# Binding an acidic, aromatic surface: notes on a DMP19-family target

A protein that imitates DNA poses an awkward problem for a binder. Its surface is rich in acidic side chains, which call for positive charge, yet the site studied here also has exposed aromatic rings, which call for nonpolar or aromatic partners, and amides and hydroxyls, which call for hydrogen bonds. A small helical binder must meet all three demands on one compact face. The target is the bacterial DNA mimic protein DMP19 C-terminal domain-containing protein, and the binder is a minibinder of 70 residues.

Both the complexes and the binding outcomes described here are computed from models; nothing has been measured.

Target sequence: MSIFKKLFGGSDKSDCNSENKKLDLEKLLSSDDLNGSIIEVDNYIGDLCLYGDEMDKLTEQQKQFYYNQCLEREINNGGFNQYFFNSSGDFAHKTVQSLQTIGANKTAAILQKAIDQFPNSIVPEDRTERQDILEQIQETADLVWETLDQKFFSYEDDLNTLNIEFVRKNKDKF

Starting binder, the first baseline: MENLEELRKLVKEEKESTKFSPVDNYFEGVESALDALEESGNEEVAKLALETFERKGDSDGALFIIQRKL

A model of the two together, with the target as the first chain:
Amino acid sequence: MSIFKKLFGGSDKSDCNSENKKLDLEKLLSSDDLNGSIIEVDNYIGDLCLYGDEMDKLTEQQKQFYYNQCLEREINNGGFNQYFFNSSGDFAHKTVQSLQTIGANKTAAILQKAIDQFPNSIVPEDRTERQDILEQIQETADLVWETLDQKFFSYEDDLNTLNIEFVRKNKDKF
Amino acid sequence: MENLEELRKLVKEEKESTKFSPVDNYFEGVESALDALEESGNEEVAKLALETFERKGDSDGALFIIQRKL
Repeated sequence: MSIFKKLFGGSDKSDCNSENKKLDLEKLLSSDDLNGSIIEVDNYIGDLCLYGDEMDKLTEQQKQFYYNQCLEREINNGGFNQYFFNSSGDFAHKTVQSLQTIGANKTAAILQKAIDQFPNSIVPEDRTERQDILEQIQETADLVWETLDQKFFSYEDDLNTLNIEFVRKNKDKF
Repeated sequence: MENLEELRKLVKEEKESTKFSPVDNYFEGVESALDALEESGNEEVAKLALETFERKGDSDGALFIIQRKL
């Protein structure tokens, strides 16, 4: 198995095509493979919203789950630098609220401290404007974000448990 | 793979226009994903990744497609 498949989790993706798959939520919520269940929900939501282009196709709860997964994916791949560089940064402020909603308050505080490196603690939703700011602040922000990445990697909030419990509580919205 | 060749060109242009050096490792990851896509020969994923890049204007969605669908 390639390292590439290992980095994407252990769930088997061979059983469905990409179109209009029904999410078997009862099966996923009964699984002992918590990380695999998170990945399956994330894949379903990603397909439903066309990887971020059709966010209006999502319920509010699906959006919150999506924001949380975008943050975790980007930070694990390249830290807060990557998170703010990519389209995930469009949702930075909403992601603070989304983390608080699931009870991930320590993680929300980490993200808020990362946001505070931007002038006036405002992360532009426009990616071009945001990337211009990143160029201007990179020397100072990089030092802070390197520390915050390490704090994120400690997983003081059990994000998988908090996210899957959010799905369980809002089952009729997923 | 015509779609992959176009995608590589777009990624190269994005990388060359980027003035934020902390994401150099990100672009290495994107290029590795393109190499895996080439090795796989998966033209369907290449087409979807290219279409996603063209729609979003950057490699972010294309990388997500490759990571989840390949």

Each variant changes the current baseline. A variant predicted to bind better replaces it; otherwise the baseline stays.

## Helices 3 and 4 beside the acidic loop

The first variant carries Arg55Ile. Arg55 sits on helix 3 of the binder, where it packs on the target's Asp53 and forms a salt bridge with it. If Arg55Ile is engineered into this binder, the target is predicted to find it an unchanged partner, so the baseline stays. Ile55 hardly contacts Asp53 and cannot pair with its charge. Perhaps the loss is tolerated because the binder's neighboring Lys56 also forms a salt bridge with Asp53.

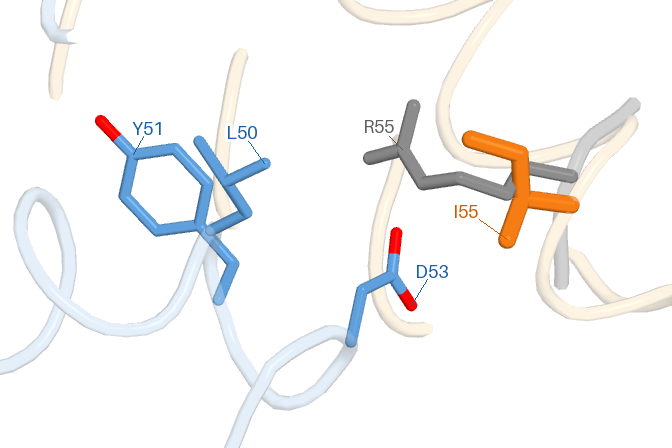
Close-up of Arg55Ile, with the old side chain in gray, the new one in orange, and the target's Leu50, Tyr51 and Asp53 in blue. The close-ups each come from a single predicted structure, whose polar contacts are dashed; some don't hold up in repeat predictions, and the text doesn't count them.

The next mutation is Lys69Arg, near the end of helix 4. Lys69 forms a salt bridge with the target's Asp47, and it hydrogen-bonds to and packs on the target's Tyr51. Binding after Lys69Arg is predicted to be on par with that of the baseline, which is kept. Arg69 retains the salt bridge and the hydrogen bond but not the packing. The likely reason is that both side chains supply the positive charge Asp47 calls for.

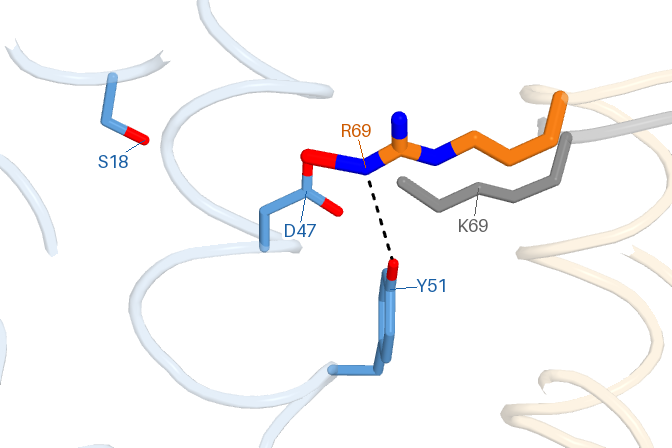
Close-up of Lys69Arg with the target's Ser18, Asp47 and Tyr51.

Leu48Phe changes helix 3, where Leu48 only grazes the target's Tyr51. Introduced into the baseline, it is predicted to produce no net change in binding, and the baseline stands. Phe48 does pack on Tyr51, ring against ring, and the binder's Pro22 gains contact with the target's Gln138. The contacts do not show why these additions bring no benefit.

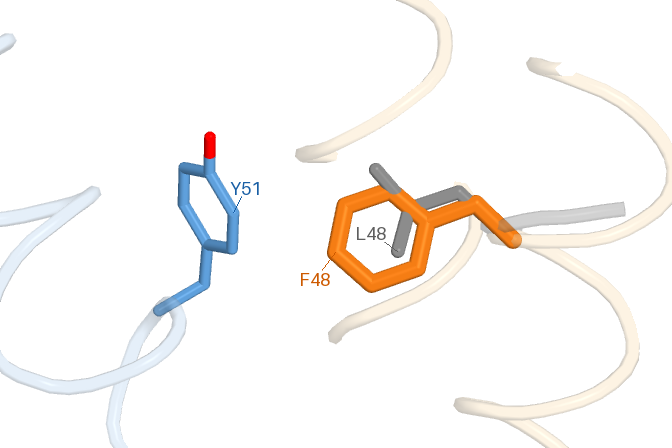
Close-up of Leu48Phe with the target's Tyr51.

Asp60Ser falls on helix 4. Asp60 packs on the target's Asn86 and hydrogen-bonds to both the side chain and the backbone of the target's Ser87, but it also lies near Glu74, a like charge. With Asp60Ser in place, the target is expected to find the binder an unchanged partner, so the mutation is not carried forward. Ser60 keeps the packing and the side-chain hydrogen bond, loses the one to the backbone, and no longer sets a negative charge near Glu74. The gain and the loss may roughly cancel.

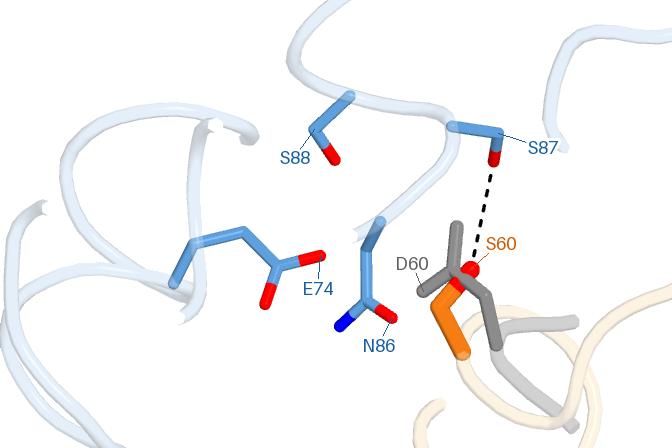
Close-up of Asp60Ser with the target's Glu74, Asn86, Ser87 and Ser88.

## The end of helix 4 and its surroundings

Gln67Phe places an aromatic ring late in helix 4, where Gln67 packs on the target's Phe4. Binding after this mutation is predicted to match that of the baseline, which remains in use. Phe67 makes no lasting contact with the target, so a nonpolar ring evidently does not guarantee a partner here.

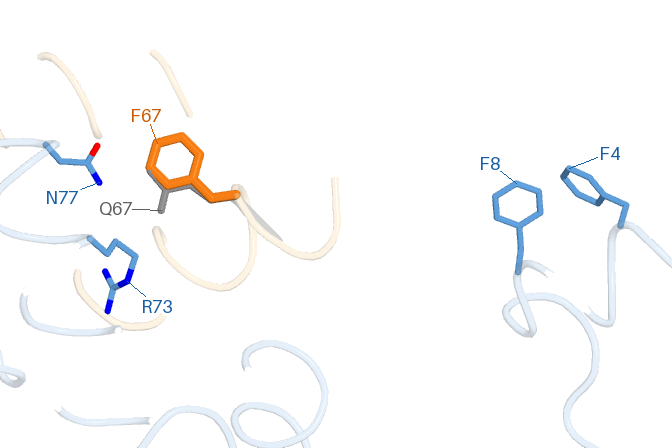
Close-up of Gln67Phe with the target's Phe4, Phe8, Arg73 and Asn77.

Gln67Tyr tests another ring at the same position, replacing the same contact with Phe4. Introduced into the baseline, it yields no net change in predicted binding, and the baseline is retained. Tyr67 packs on the target's Phe8 instead. One aromatic contact replaces another modest one, which may be why little changes.

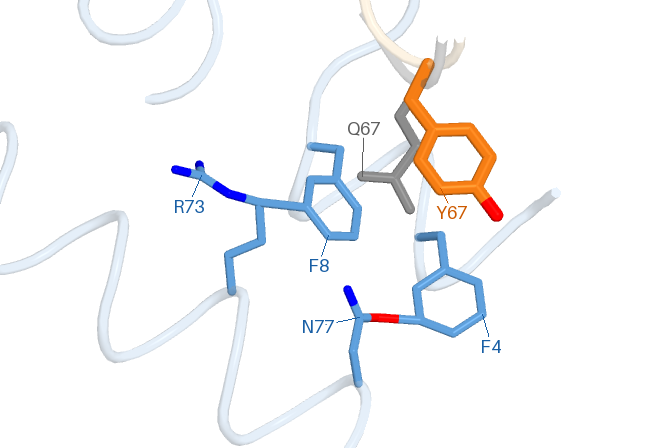
Close-up of Gln67Tyr with the target's Phe4, Phe8, Arg73 and Asn77.

A triple variant combines Glu14Ala on helix 1, Phe27Tyr on helix 2 and Leu70Phe at the chain's end. Glu14 barely meets the target's Phe85, Phe27 packs on that same ring, and Leu70 has no steady contact. If all three are engineered in, the target is predicted to find the binder a looser partner, and the baseline stays. Ala14 and Phe70 make no steady contact, while Tyr27 still packs on Phe85. The binder's unmutated Tyr26 loses its own packing on Phe85, which may contribute, but the three mutations cannot be separated.

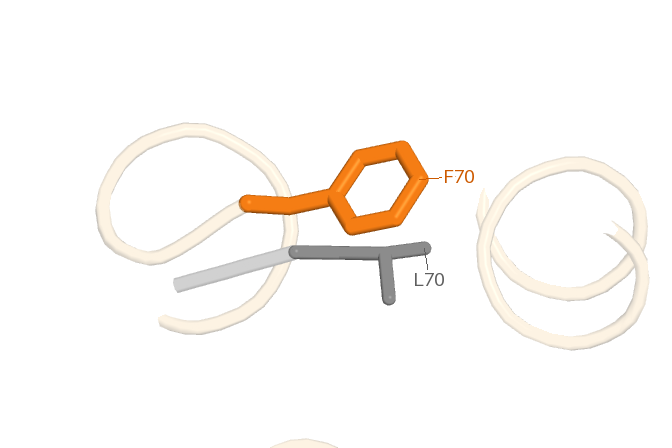
Close-up of Leu70Phe, one of the three mutations in this variant; no target residue is near enough to be drawn.

Arg68Gly strips a side chain from helix 4. Arg68 forms a salt bridge with the target's Asp42 and packs on Asn43, though it also sits near the like-charged Arg73. Binding after Arg68Gly is predicted to be level with that of the baseline, which does not change. Gly68 makes a hydrogen bond to Asn43 through its own backbone, and the binder's Phe64 gains packing on Asp42 and Gly46, while Tyr26 loses Phe85. These new contacts may offset the lost salt bridge.

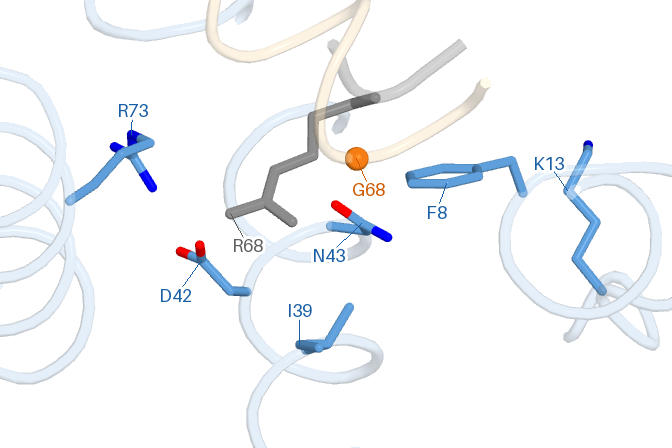
Close-up of Arg68Gly with the target's Phe8, Lys13, Ile39, Asp42, Asn43 and Arg73.

## Helix 2 and the middle of helix 4

Another triple variant joins Tyr26Phe and Gly29Asn on helix 2 with Lys56Arg on helix 3. Tyr26 packs on the target's Gln82, Phe85 and Asn86; Gly29 has no steady contact; Lys56 forms a salt bridge with Asp53 and hydrogen-bonds to the backbone of Tyr51. Introduced together into the baseline, they produce a predicted gain in binding, and this variant becomes the new baseline. Phe26 keeps all three contacts, Asn29 just reaches the target's Asn77, and Arg56 keeps its predecessor's contacts while adding a hydrogen bond to Ser87. That added bond is a plausible contributor, but no variant isolates any of the three.

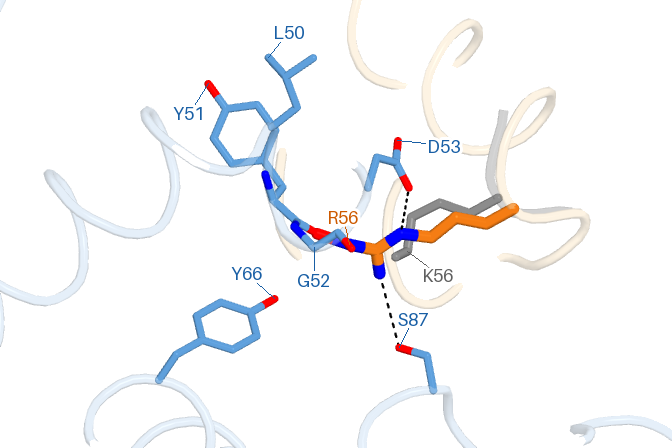
Close-up of Lys56Arg, one of the three mutations in this variant, with the target's Leu50, Tyr51, Gly52, Asp53, Tyr66 and Ser87.

Leu63Tyr alters helix 4 of this new baseline, at a position where Leu63 has no steady contact with the target. With Leu63Tyr engineered in, the target is predicted to find the binder a tighter partner, and the variant becomes the baseline. Tyr63 packs on and hydrogen-bonds to the target's Asn77. Elsewhere, the binder's Glu14 loses a salt bridge with Arg127 and Arg55 loses packing on Asp53. A polar aromatic side chain that can engage an amide probably outweighs those losses.

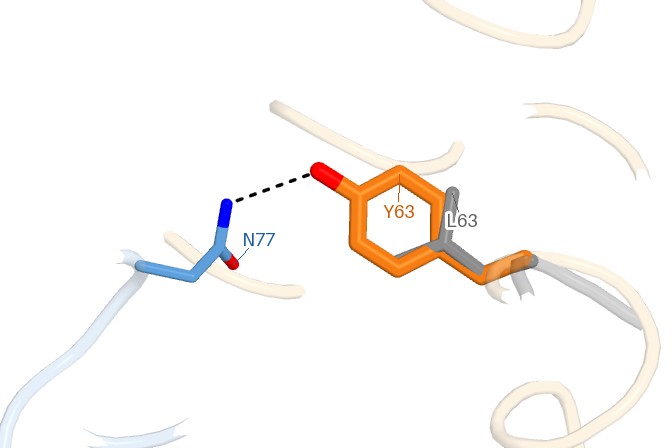
Close-up of Leu63Tyr with the target's Asn77.

Phe64Trp changes the next residue along helix 4. Phe64 packs on the target's Tyr51 and Arg73. Binding after Phe64Trp is predicted to be better than that of the baseline, so the mutation is carried forward. Trp64 gives up Tyr51, keeps Arg73, and adds packing on Glu74 and Asn77 plus a hydrogen bond to Glu74. The larger ring, which can also hydrogen-bond, likely helps, though the modeled pose shifts too, so the local contacts may not be the whole story.

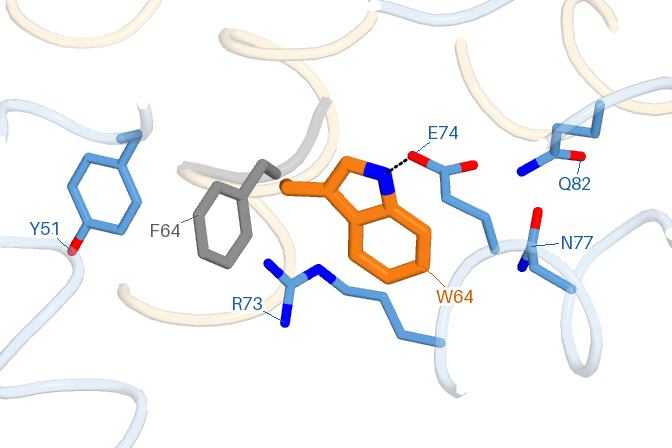
Close-up of Phe64Trp with the target's Tyr51, Arg73, Glu74, Asn77 and Gln82.

## The Phe20 loop and the edge of helix 4

Phe20Tyr lies in the loop before helix 2, where Phe20 packs on the target's Asn81, Phe85, Leu134 and Gln138. Introduced into the baseline, it produces no net change in predicted binding, and the baseline stays. Tyr20 keeps those contacts, adds packing on Glu135 and hydrogen-bonds to Asn81, while the binder's Lys19 loses its packing on Glu135. That exchange may leave little net benefit.

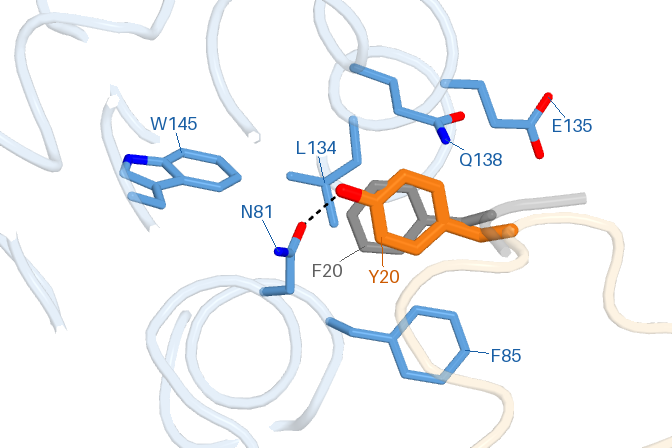
Close-up of Phe20Tyr with the target's Asn81, Phe85, Leu134, Glu135, Gln138 and Trp145.

The same Phe20Tyr returns alongside Glu51Lys on helix 3 and Gln67Val on helix 4; in the current baseline, neither Glu51 nor Gln67 has a steady contact. If the three are combined, the target is expected to find the binder an unchanged partner, and the baseline is kept. Tyr20 behaves as before, and Lys51 and Val67 touch nothing steadily. Arg56 loses its packing on Asp53 and its hydrogen bond to Ser87, yet the contacts do not explain why this carries no visible cost.

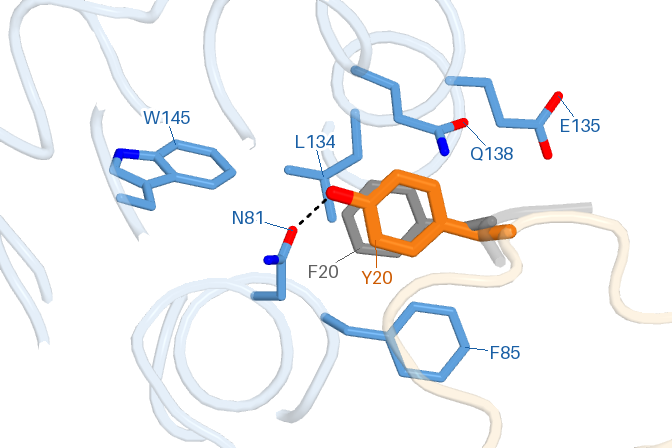
Close-up of Phe20Tyr within the triple variant, with the target's Asn81, Phe85, Leu134, Glu135, Gln138 and Trp145.

Gln67Val is also tried alone. Binding after this single mutation is predicted to equal that of the baseline, which stands. Val67 now packs on the target's Phe4, a small nonpolar contact that is probably too slight to matter.

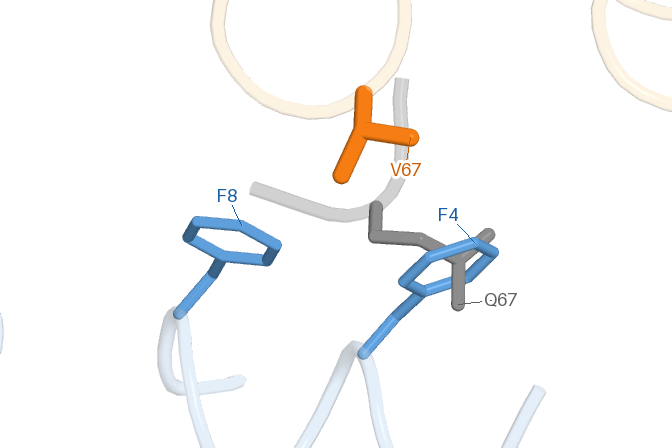
Close-up of Gln67Val with the target's Phe4 and Phe8.

Phe20Trp puts a still larger ring in the loop, in place of Phe20 and its four packing partners. Introduced into the baseline, it produces a predicted loss in binding and is not kept. Trp20 retains all four partners, adds Glu135 and Trp145, and hydrogen-bonds to Gln138, while Lys19 again loses Glu135. The contact list alone would suggest a gain; the extra bulk may carry a cost that it does not show.

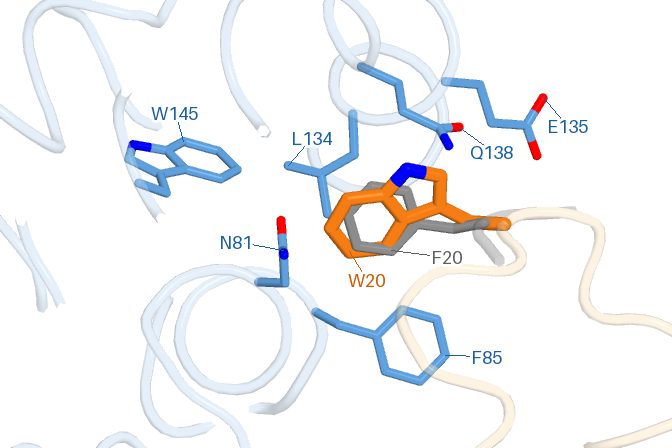
Close-up of Phe20Trp with the target's Asn81, Phe85, Leu134, Glu135, Gln138 and Trp145.

Lys69Met returns to the end of helix 4, where Lys69 in the current baseline holds a salt bridge with the target's Asp47. With Lys69Met in place, the target is predicted to find the binder a looser partner, so the baseline remains. Met69 makes no steady contact. A neutral side chain cannot pair with Asp47, which is the likely reason.

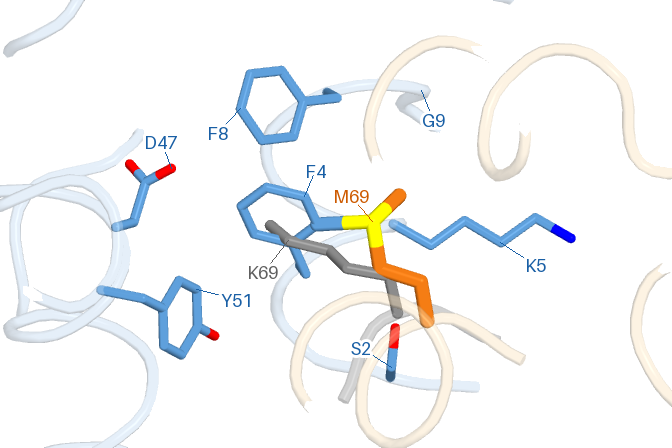
Close-up of Lys69Met with the target's Ser2, Phe4, Lys5, Phe8, Gly9, Asp47 and Tyr51.

## The final design

The best design overall is the baseline that gained Phe64Trp. It carries five mutations relative to the start, Tyr26Phe, Gly29Asn, Lys56Arg, Leu63Tyr and Phe64Trp, and its predicted binding is far better than that of the starting binder.

Final binder: MENLEELRKLVKEEKESTKFSPVDNFFENVESALDALEESGNEEVAKLALETFERRGDSDGAYWIIQRKL

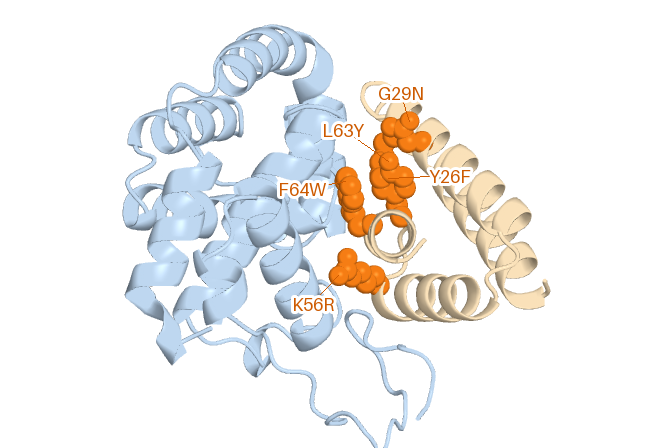
The whole final complex, with the target in pale blue, the binder in pale orange, and the side chains that differ from the start as orange spheres.

## What this target wants from a binder

The predictions favor aromatic side chains in the middle of helix 4 that can also hydrogen-bond: tyrosine at 63, facing the target's Asn77, and tryptophan at 64, against Arg73, Glu74 and Asn77. These are the clearest lessons, because each mutation was tested alone.

Positive charge suits the acidic residues, but not equally everywhere. At 69, lysine and arginine are predicted to serve alike beside Asp47, while methionine is worse. At 55 and 68, losing the charge makes no predicted difference. Arginine at 56 reaches both Asp53 and Ser87, but it arrived together with phenylalanine at 26 and asparagine at 29, so its own share is unknown.

In the loop, position 20 favors a phenylalanine or tyrosine ring among Asn81, Phe85, Leu134 and Gln138; tryptophan is best avoided. Position 67 seems indifferent to the aromatic and nonpolar replacements tried. The combination of alanine at 14, tyrosine at 27 and phenylalanine at 70 is also disfavored, though which member is to blame remains open. More contacts, as tryptophan at 20 shows, do not ensure better predicted binding.